The target is sialate O-acetylesterase from Alistipes sp. AF48-12, possibly a single domain of it.

Target sequence: MHDVYGFKDIVRSSPLLDGVEYRDGAAVLTFRETADGLSSGDGKPLSGFSVAGEDRRFHPATATVNPDGVGVTVRSEAVPSPVAVRYGWANFTREANLVNSAGLPAAPFRTDEWPLPTDDDL

Starting minibinder sequence: HPPPPVSEEEMEALRNQARYLRRVLKRRVRGMSPSEARRLMRAEAEDFIEMARRQGFPGLSERQVREIIDIIVQ

Predicted complex (target, then binder):
């Protein structure tokens, strides 16, 4: 919460995942709070993404900002029919570099609700 | 089912992104009073936590949340 009057007009939010569609062998993400557009924060290719198909096995994925500046298309040759995408998650965290034009980084996220391994160990 | 606890590997991912956010915010708050800077950085830290809980880390404990906020605000 931004509690100083007028403070809200200068404070920007981090990019927020707004939706996902799975089509054409890719996960197509849409974000809010993109300011003047999404980019990589370090000038390198976007990284930190992974995708899984129905077998629920995640693979590293390539990602590009869509021409509209608010979407990111994520795909992996290992996953021809993705049904889930994760960003900055577990073993793919070190190079998560997605930012908006204000330079604010996205928090890690996932689109699946699959049980995490620790639930099954109990 | 209660949400699974956030693992140490996952917590390290959150710490890395928290440190990145802190670096960005420190540049933005140059020239603000210390109290205004801290309030802005706290507000952005709370947004980061909310997003993290909603989108992948619903099992963050209050202790883990406080640690992440401290990373961002300090």
């Amino acid at each position: 919460m931004h509690d100083v009057y007028g403070f809200k007009d200068i404070v920007r939010s981090s990019p927020l995942l707004d939706g996902v569609e799975y089509r054409d062998g890719a996960a197509v993400l849409t974000f809010r709070e993109t300011a003047d557009g999404l980019s990589s924060g370090d000038g390198k290719p976007l990284s930190g993404f992974s995708v899984a198909g129905e077998d629920r096995r995640f693979h590293p994925a390539t990602a590009t900002v869509n021409p509209d500046g608010v979407g990111v298309t994520v795909r992996s040759e290992a996953v021809p029919s993705p049904v889930a995408v994760r960003y900055g998650w577990a073993n793919f965290t070190r190079e998560a570099n997605l930012v908006n034009s204000a330079g604010l980084p996205a928090a890690p996220f996932r689109t699946d609700e699959w049980p995490l391994p620790t639930d099954d160990d109990l | 089912h209660p949400p699974p606890p956030v693992s140490e590997e996952e917590m390290e991912a959150l710490r890395n992104q928290a440190r990145y956010l802190r670096r960005v915010l420190k540049r933005r708050v140059r020239g603000m009073s210390p109290s205004e800077a801290r309030r802005l950085m706290r507000a952005e830290a709370e947004d980061f936590i909310e997003m993290a809980r909603r989108q992948g880390f619903p099992g963050l404990s209050e202790r883990q949340v406080r640690e992440i906020i401290d990373i961002i605000v300090q």

All structures and outcomes here come from computational prediction, and real binding may differ.

The first step is N16R, in the binder's first helix, where Asn16 has no consistent contact with the target. Relative to the starting design, it is predicted to bind better, and Arg16 is carried forward. The longer side chain just grazes the target's Gly88, too little contact to explain the gain.

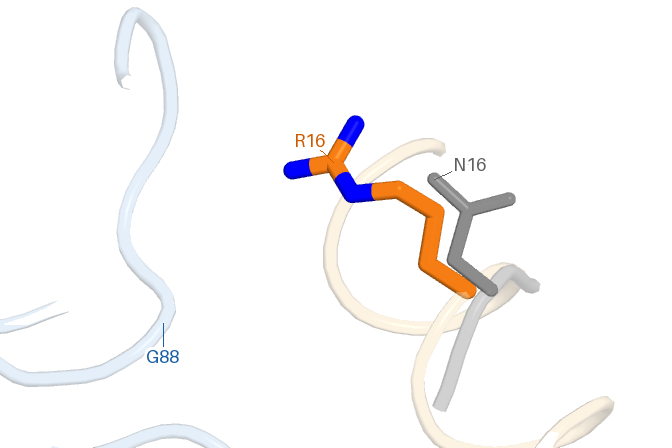
N16R beside the target's Gly88, with the old side chain in gray, the new one in orange and target residues in blue. In every panel, a dashed line is a polar contact in that particular model; the text goes by what most predictions agree on, which may be fewer bonds.

Next comes F48W in the binder's second helix, where Phe48 rests against the target's Ala107. The change is predicted to hurt binding, and Phe48 stays. The variant cannot be placed reliably on the target, so there are no contacts to read. The larger double ring may be awkward to accommodate here.

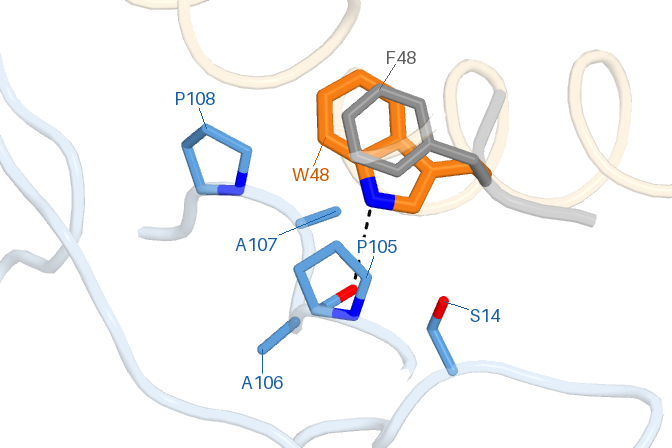
F48W with the target's Ser14, Pro105, Ala107 and Pro108.

E10T and Y20F are tried together in the first helix. The binder's Glu10 lies against the target's Trp89, and its Tyr20 against Val99 and Pro105. Versus the best design so far, the pair is expected to bind far worse and is dropped. No dependable binding arrangement emerges. One replacement shortens an acidic side chain and the other removes a hydroxyl, but their effects cannot be separated.

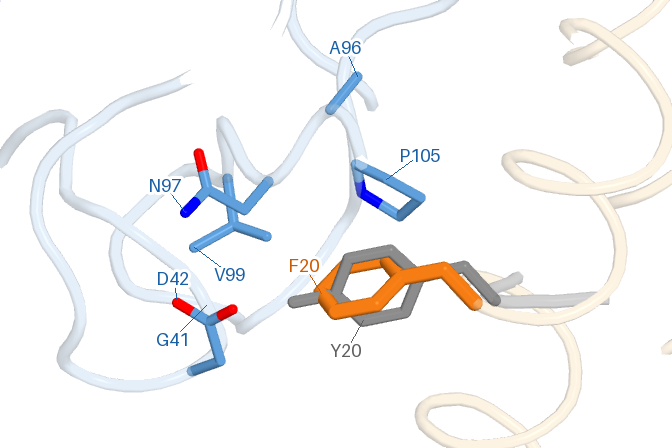
Y20F with the target's Ala96, Asn97, Val99 and Pro105.

The binder's second helix is altered by A43V and E44Q. Ala43 makes no lasting target contact, while Glu44 touches the target's Val11 and hydrogen-bonds to the backbone of Arg12. The predicted grip tightens, and both replacements are kept. Val43 also stays clear of the target, Gln44 retains the glutamate's contacts, and the binder's Glu8 gains a backbone hydrogen bond to the target's Asp119. Losing a charge while keeping the shape may help, though this step alone cannot credit either replacement.

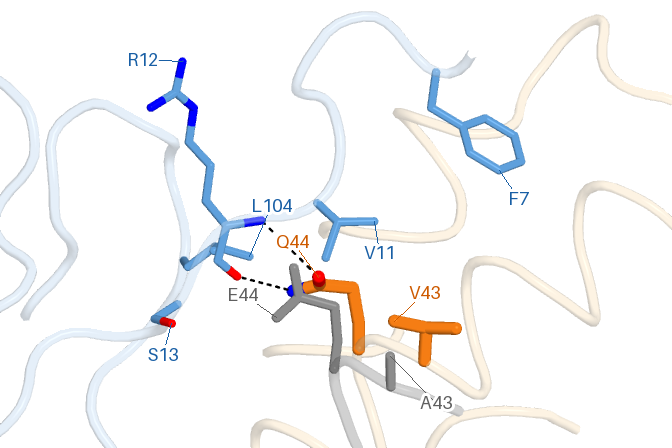
E44Q and A43V with the target's Phe7, Val11, Arg12 and Ser13.

The following step pairs E8Q, in the first helix, with Q55M, in the second. The binder's Glu8 has its backbone bond to the target's Asp119. Gln55 sits against the target's Leu16 and Phe109 and hydrogen-bonds to the backbones of Leu17 and Ala107. Relative to the best design so far, the pair is predicted to bind worse and is set aside.

Gln8 keeps the backbone bond. Met55 touches the target's Leu17 and Phe109 but has no amide for hydrogen bonding, and the binder also loses contacts with the target's Val11, Ser13 and Leu116. The missing amide is a plausible cause, although it is not tested alone.

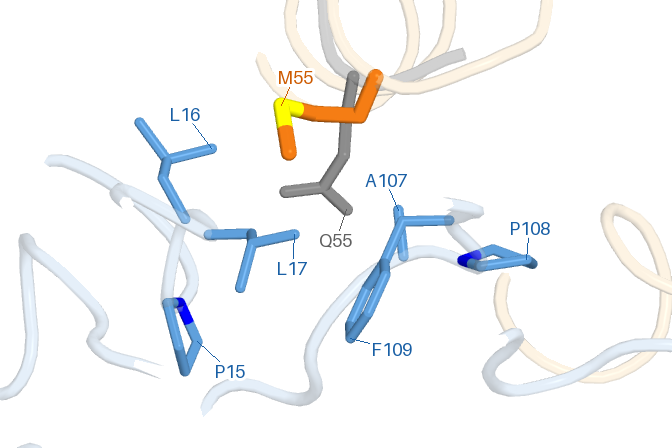
Q55M with the target's Leu16, Leu17, Ala107 and Phe109.

Q55N shortens the same binder glutamine, with its bonds to the target's Leu17 and Ala107, by one carbon. The change is predicted to be about neutral for binding, and Gln55 stays. Asn55 loses both bonds but lies against the target's Leu17 and Phe109, and its backbone bonds to that of Arg110. Elsewhere the binder gains a contact with the target's Val11 and loses those with Glu95, Asn97 and Asp119. The new contacts may offset the losses in this design.

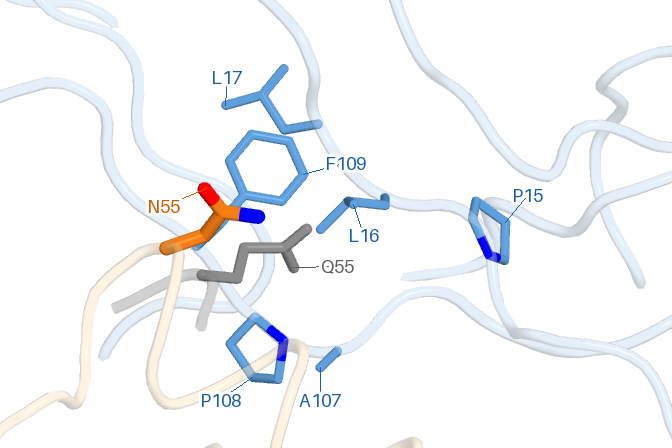
Q55N with the target's Leu16, Leu17, Ala107 and Phe109.

Y20H replaces the binder's Tyr20, which now leans on the target's Asn97 and Pro105. Versus the best design so far, it is expected to bind worse and is not kept. His20 holds only Pro105. The binder's Gln17 also loses a hydrogen bond to the backbone of the target's Ala96, and its Glu10 parts from Leu116. The smaller ring probably falls short of the target loop around Ala96.

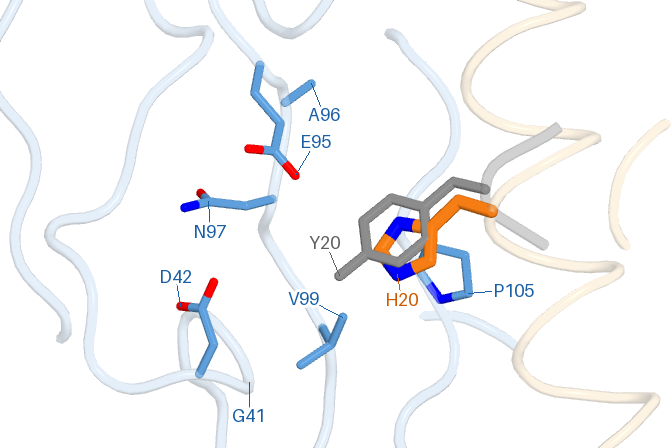
Y20H with the target's Glu95, Ala96, Asn97 and Pro105.

The binder is then altered by Y20A, removing the ring that meets the target's Asn97 and Pro105. Its modelled grip loosens, so Tyr20 remains. Ala20 only brushes Pro105. The binder's Val24 and Arg28 settle against the target's Gly103 and Ala102, but Gln17 loses its bond to the target's Ala96 and Arg23 its salt bridge to Glu95. Again, a short side chain seems to leave that loop poorly held.

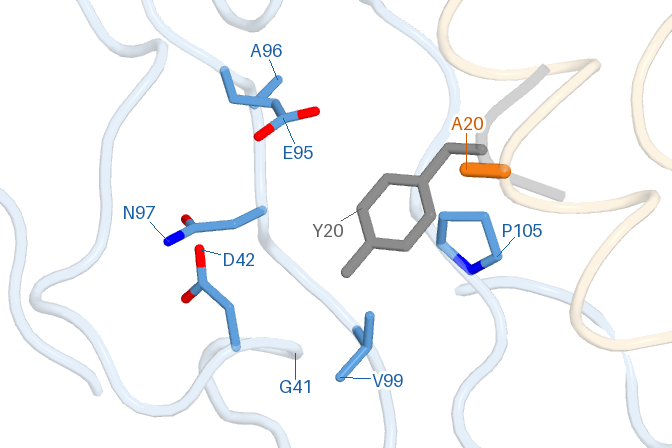
Y20A with the target's Glu95, Ala96, Asn97 and Pro105.

E9D shortens Glu9, a first-helix binder residue that touches the target's Ala90 and hydrogen-bonds to Asn91. Relative to the best design so far, it is predicted to bind about the same, and Glu9 is retained. Asp9 keeps Ala90 and gives up the hydrogen bond, while the binder's Tyr20 picks up the target's Val99. The bond to Asn91 appears to be worth little, as is common for polar contacts at an interface's edge.

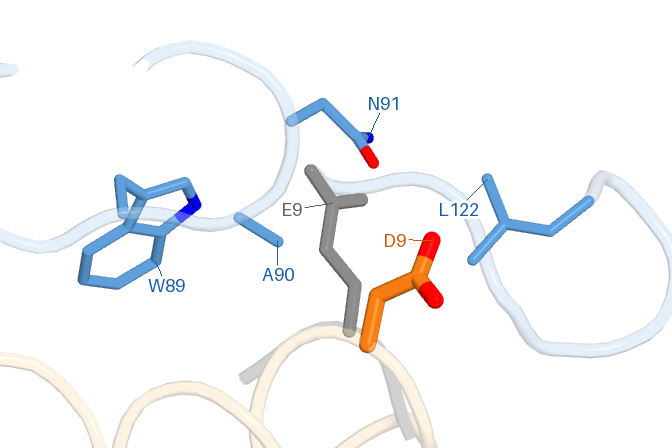
E9D with the target's Trp89, Ala90 and Asn91.

One position along, E10S replaces the binder glutamate lying against the target's Trp89 and Leu116. The change is predicted to hurt binding and is discarded. Ser10 reaches neither residue and makes only glancing contact with the target's Ala90. The binder also loses its links to the target's Glu95 and Asp119, while gaining a contact with Val11. Glutamate's carbon chain probably covers a nonpolar surface that serine is too short to reach, which could also apply to the earlier threonine.

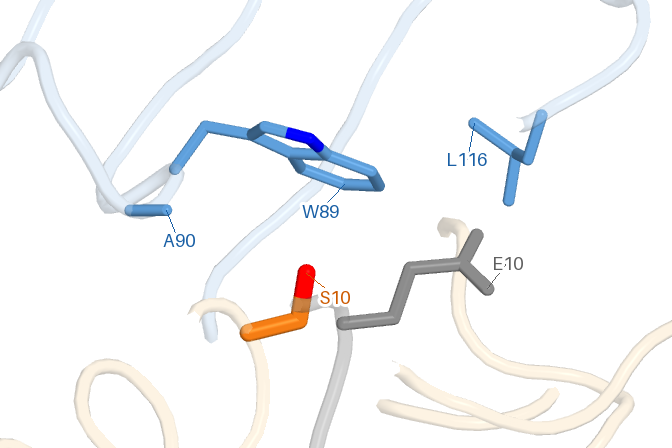
E10S with the target's Trp89, Ala90 and Leu116.

A13V enlarges the binder's Ala13, which sits against the target's Pro108 from the first helix. Versus the best design so far, it is expected to bind far worse, and Ala13 stays. The prediction finds no trustworthy placement for the variant. The likely reading is that there is room here for little more than a methyl group. Valine is also less suited to a helix than alanine.

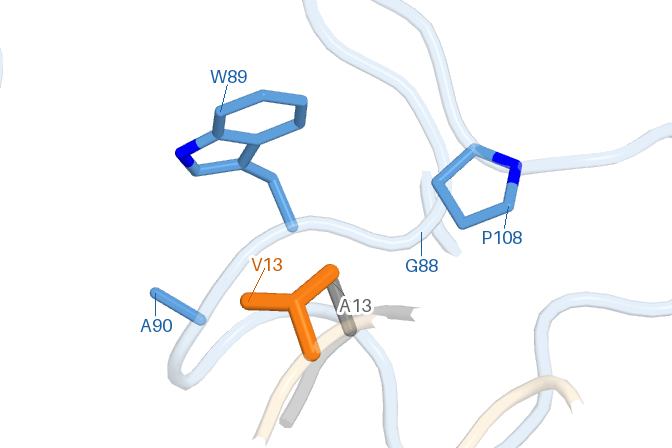
A13V with the target's Gly88, Trp89, Ala90 and Pro108.

The binder is altered by V24Y and M32W together. Val24, in the first helix, skims the target's Gly103, Leu104 and Pro105, while Met32, in the loop between the helices, contacts the target's Phe7. The predicted grip loosens greatly, and neither replacement is kept. The position of the binder becomes uncertain. Either large aromatic side chain could crowd the interface or disturb the binder's fold, and this step cannot tell which.

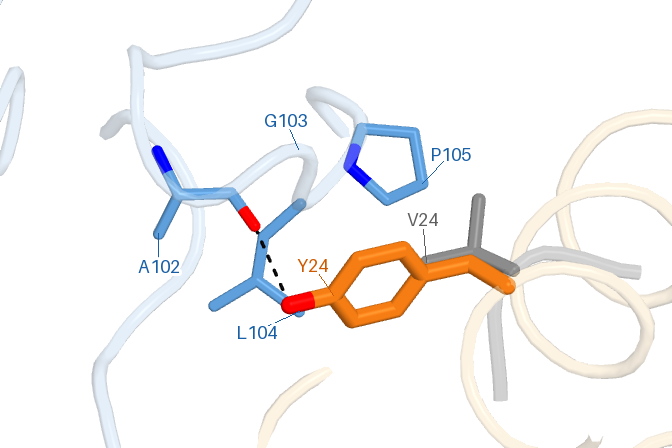
V24Y with the target's Ala102, Gly103, Leu104 and Pro105.

M51I changes the second-helix methionine that rests on the target's Leu16. Relative to the best design so far, it is predicted to bind far better, and Ile51 is carried forward. Isoleucine keeps Leu16 and adds the target's Ser14, although the binder's Gln55 loses touch with Leu16 and its Tyr20 with Asn97. A compact, branched side chain may fit this spot more snugly than methionine, with less flexibility to give up on binding.

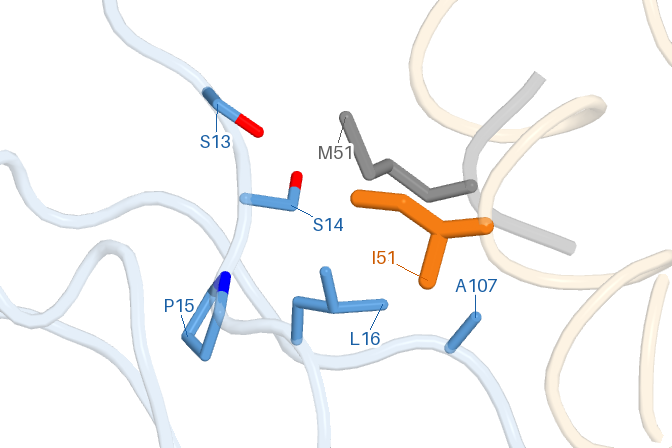
M51I with the target's Ser13, Ser14, Pro15 and Leu16.

Y20K returns to the binder's Tyr20, whose remaining partner is the target's Pro105. The change is predicted to help binding, and Lys20 joins the best design so far. It keeps Pro105, forms a salt bridge with the target's Glu95 and hydrogen-bonds to the backbone of Ala96. Elsewhere the binder's Val24 meets the target's Gly103, and its Gln44 loses a bond to the backbone of the target's Ile10. Lysine seems to serve two purposes, laying its carbon chain over the proline while its charged tip reaches the polar loop.

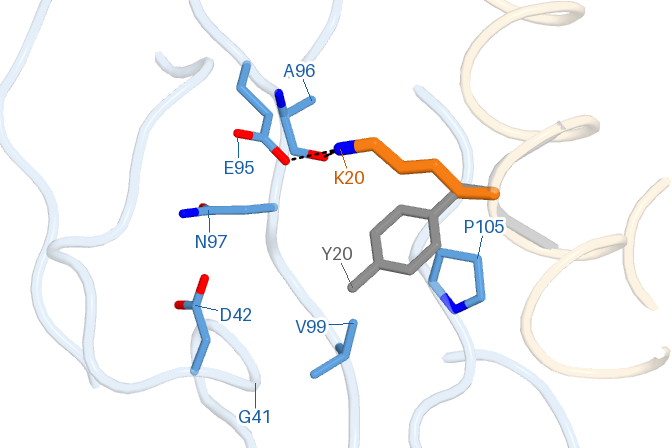
Y20K with the target's Glu95, Ala96, Asn97 and Pro105.

K20L puts leucine in place of that binder lysine, with its links to the target's Glu95, Ala96 and Pro105. Versus the best design so far, it is expected to bind far worse, so Lys20 stays. Leu20 loses all these interactions and merely grazes Ala96. The binder's Gln55 also loses its bond to the target's Ala107, despite small packing gains at Leu17 and Ala90. With the histidine and alanine results, this suggests that the position needs length and a polar tip.

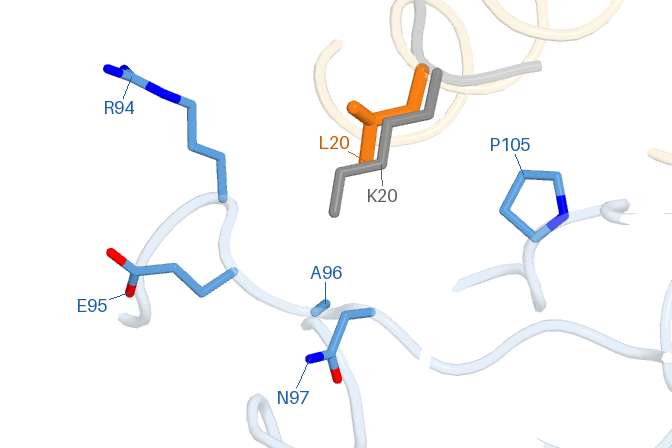
K20L with the target's Glu95, Ala96 and Pro105.

The binder is altered again by F48W, now with Ile51 and Lys20 among its residues and Phe48 still against the target's Ala107. Its modelled grip loosens, and Phe48 is retained. Trp48 touches the target's Ala107 and Pro108 and hydrogen-bonds to the backbone of Pro105, and the binder's Glu9 gains Ala90. However, Lys20 loses the target's Glu95 and Pro105, and the binder's Asp47 loses its bond to the backbone of Ser14. The bigger ring apparently makes its own contacts at the expense of its neighbours.

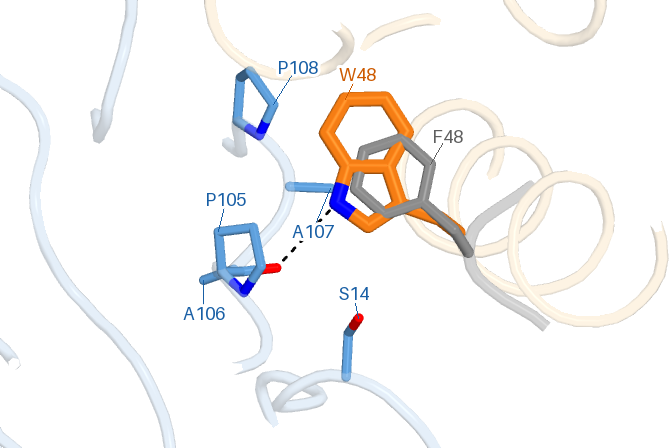
F48W with the target's Ser14, Pro105, Ala107 and Pro108.

R28K replaces the binder's Arg28, which hydrogen-bonds from the end of the first helix to the backbone of the target's Ala102. Relative to the best design so far, it is predicted to bind about the same, and Arg28 stays. Lys28 makes the same bond, though the binder's Gln44 slips off the target's Val11. Either long, positive side chain seems able to satisfy this backbone carbonyl.

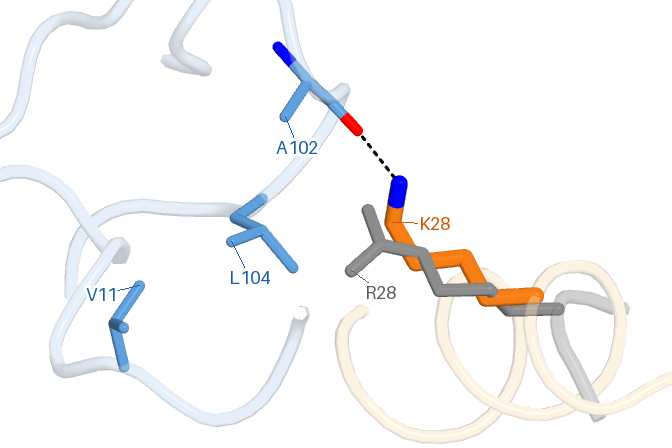
R28K with the target's Val11, Ala102 and Leu104.

Q44E restores the binder's original glutamate while leaving Val43 in place. Gln44 touches the target's Val11 and hydrogen-bonds to the backbone of Arg12. The change is predicted to hurt binding greatly and is dropped. Glu44 keeps both contacts and also rests against Arg12, but the binder's Lys20 loses its salt bridge to the target's Glu95, and its Arg16 comes close to the target's like-charged Arg94.

The local contacts do not explain so large a loss, although partly burying a charge beside Val11 could be costly. This reversal isolates position 44 and suggests that glutamine contributed to the earlier paired gain.

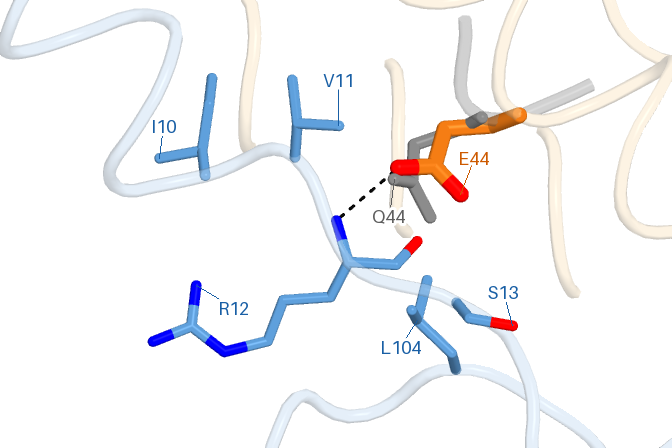
Q44E with the target's Ile10, Val11, Arg12 and Ser13.

Q55N is tried on the present design, where the binder's Gln55 bonds to the backbones of the target's Leu17 and Ala107, touches Phe109 and shares a backbone-to-backbone bond with Arg110. Versus the best design so far, it is expected to bind worse, and Gln55 stays. Asn55 keeps Phe109 and Arg110 but loses the other bonds, while the binder's Glu9 gains the target's Ala90. The replacement may have been neutral earlier because the Arg110 bond was then a gain. Here that bond already exists and cannot compensate.

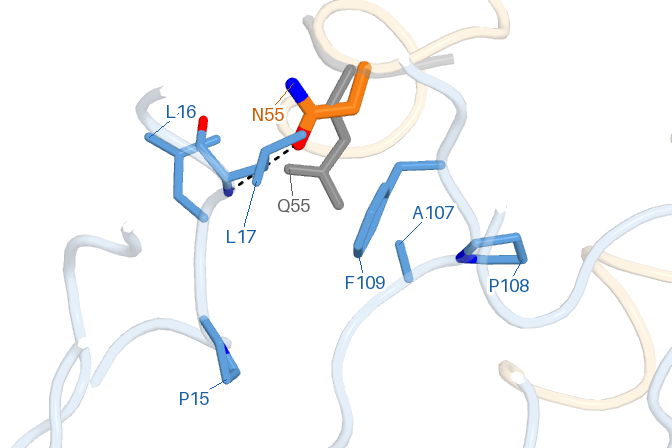
Q55N with the target's Leu17, Ala107, Pro108 and Phe109.

The best design overall carries N16R, Y20K, A43V, E44Q and M51I. It is predicted to bind far better than the starting design, and its interface is modelled with confidence.

Final sequence: HPPPPVSEEEMEALRRQARKLRRVLKRRVRGMSPSEARRLMRVQAEDFIEIARRQGFPGLSERQVREIIDIIVQ

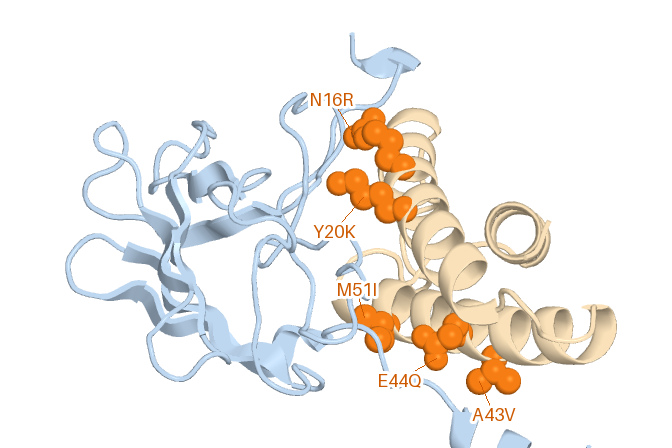
The final complex, with the target in pale blue, the binder in pale orange and the side chains that differ from the start as orange spheres.

The predictions favor a binder that fits closely over the target's Pro105 to Phe109 stretch and hydrogen-bonds to the exposed backbone around it. On the binder's first helix, Leu14, Gln17 and Leu21 cover the target's Pro108 and Pro105, with Gln17 also bonding to Ala96 and Ala106, while the binder's loop residue Phe57 meets Trp89 and Pro108. These positions were not varied. Among those tested, the predictions favor a side chain at 10 long enough to cover the target's Trp89, alanine at 13, and lysine at 20 to span Pro105 and Glu95. Arginine is preferred to asparagine at 16 for unclear reasons, while 9 accepts either acid and 28 either arginine or lysine.

On the second helix, they favor neutral glutamine at 44 by the target's Val11 and Arg12, phenylalanine at 48 over Ala107, and isoleucine at 51 against Ser14 and Leu16. At 55, glutamine has the reach to bond to both Leu17 and Ala107. They disfavor added bulk at binder positions 13 and 48, large aromatics at 24 and 32 together, short side chains at 10, short or purely nonpolar ones at 20, and a negative charge at 44.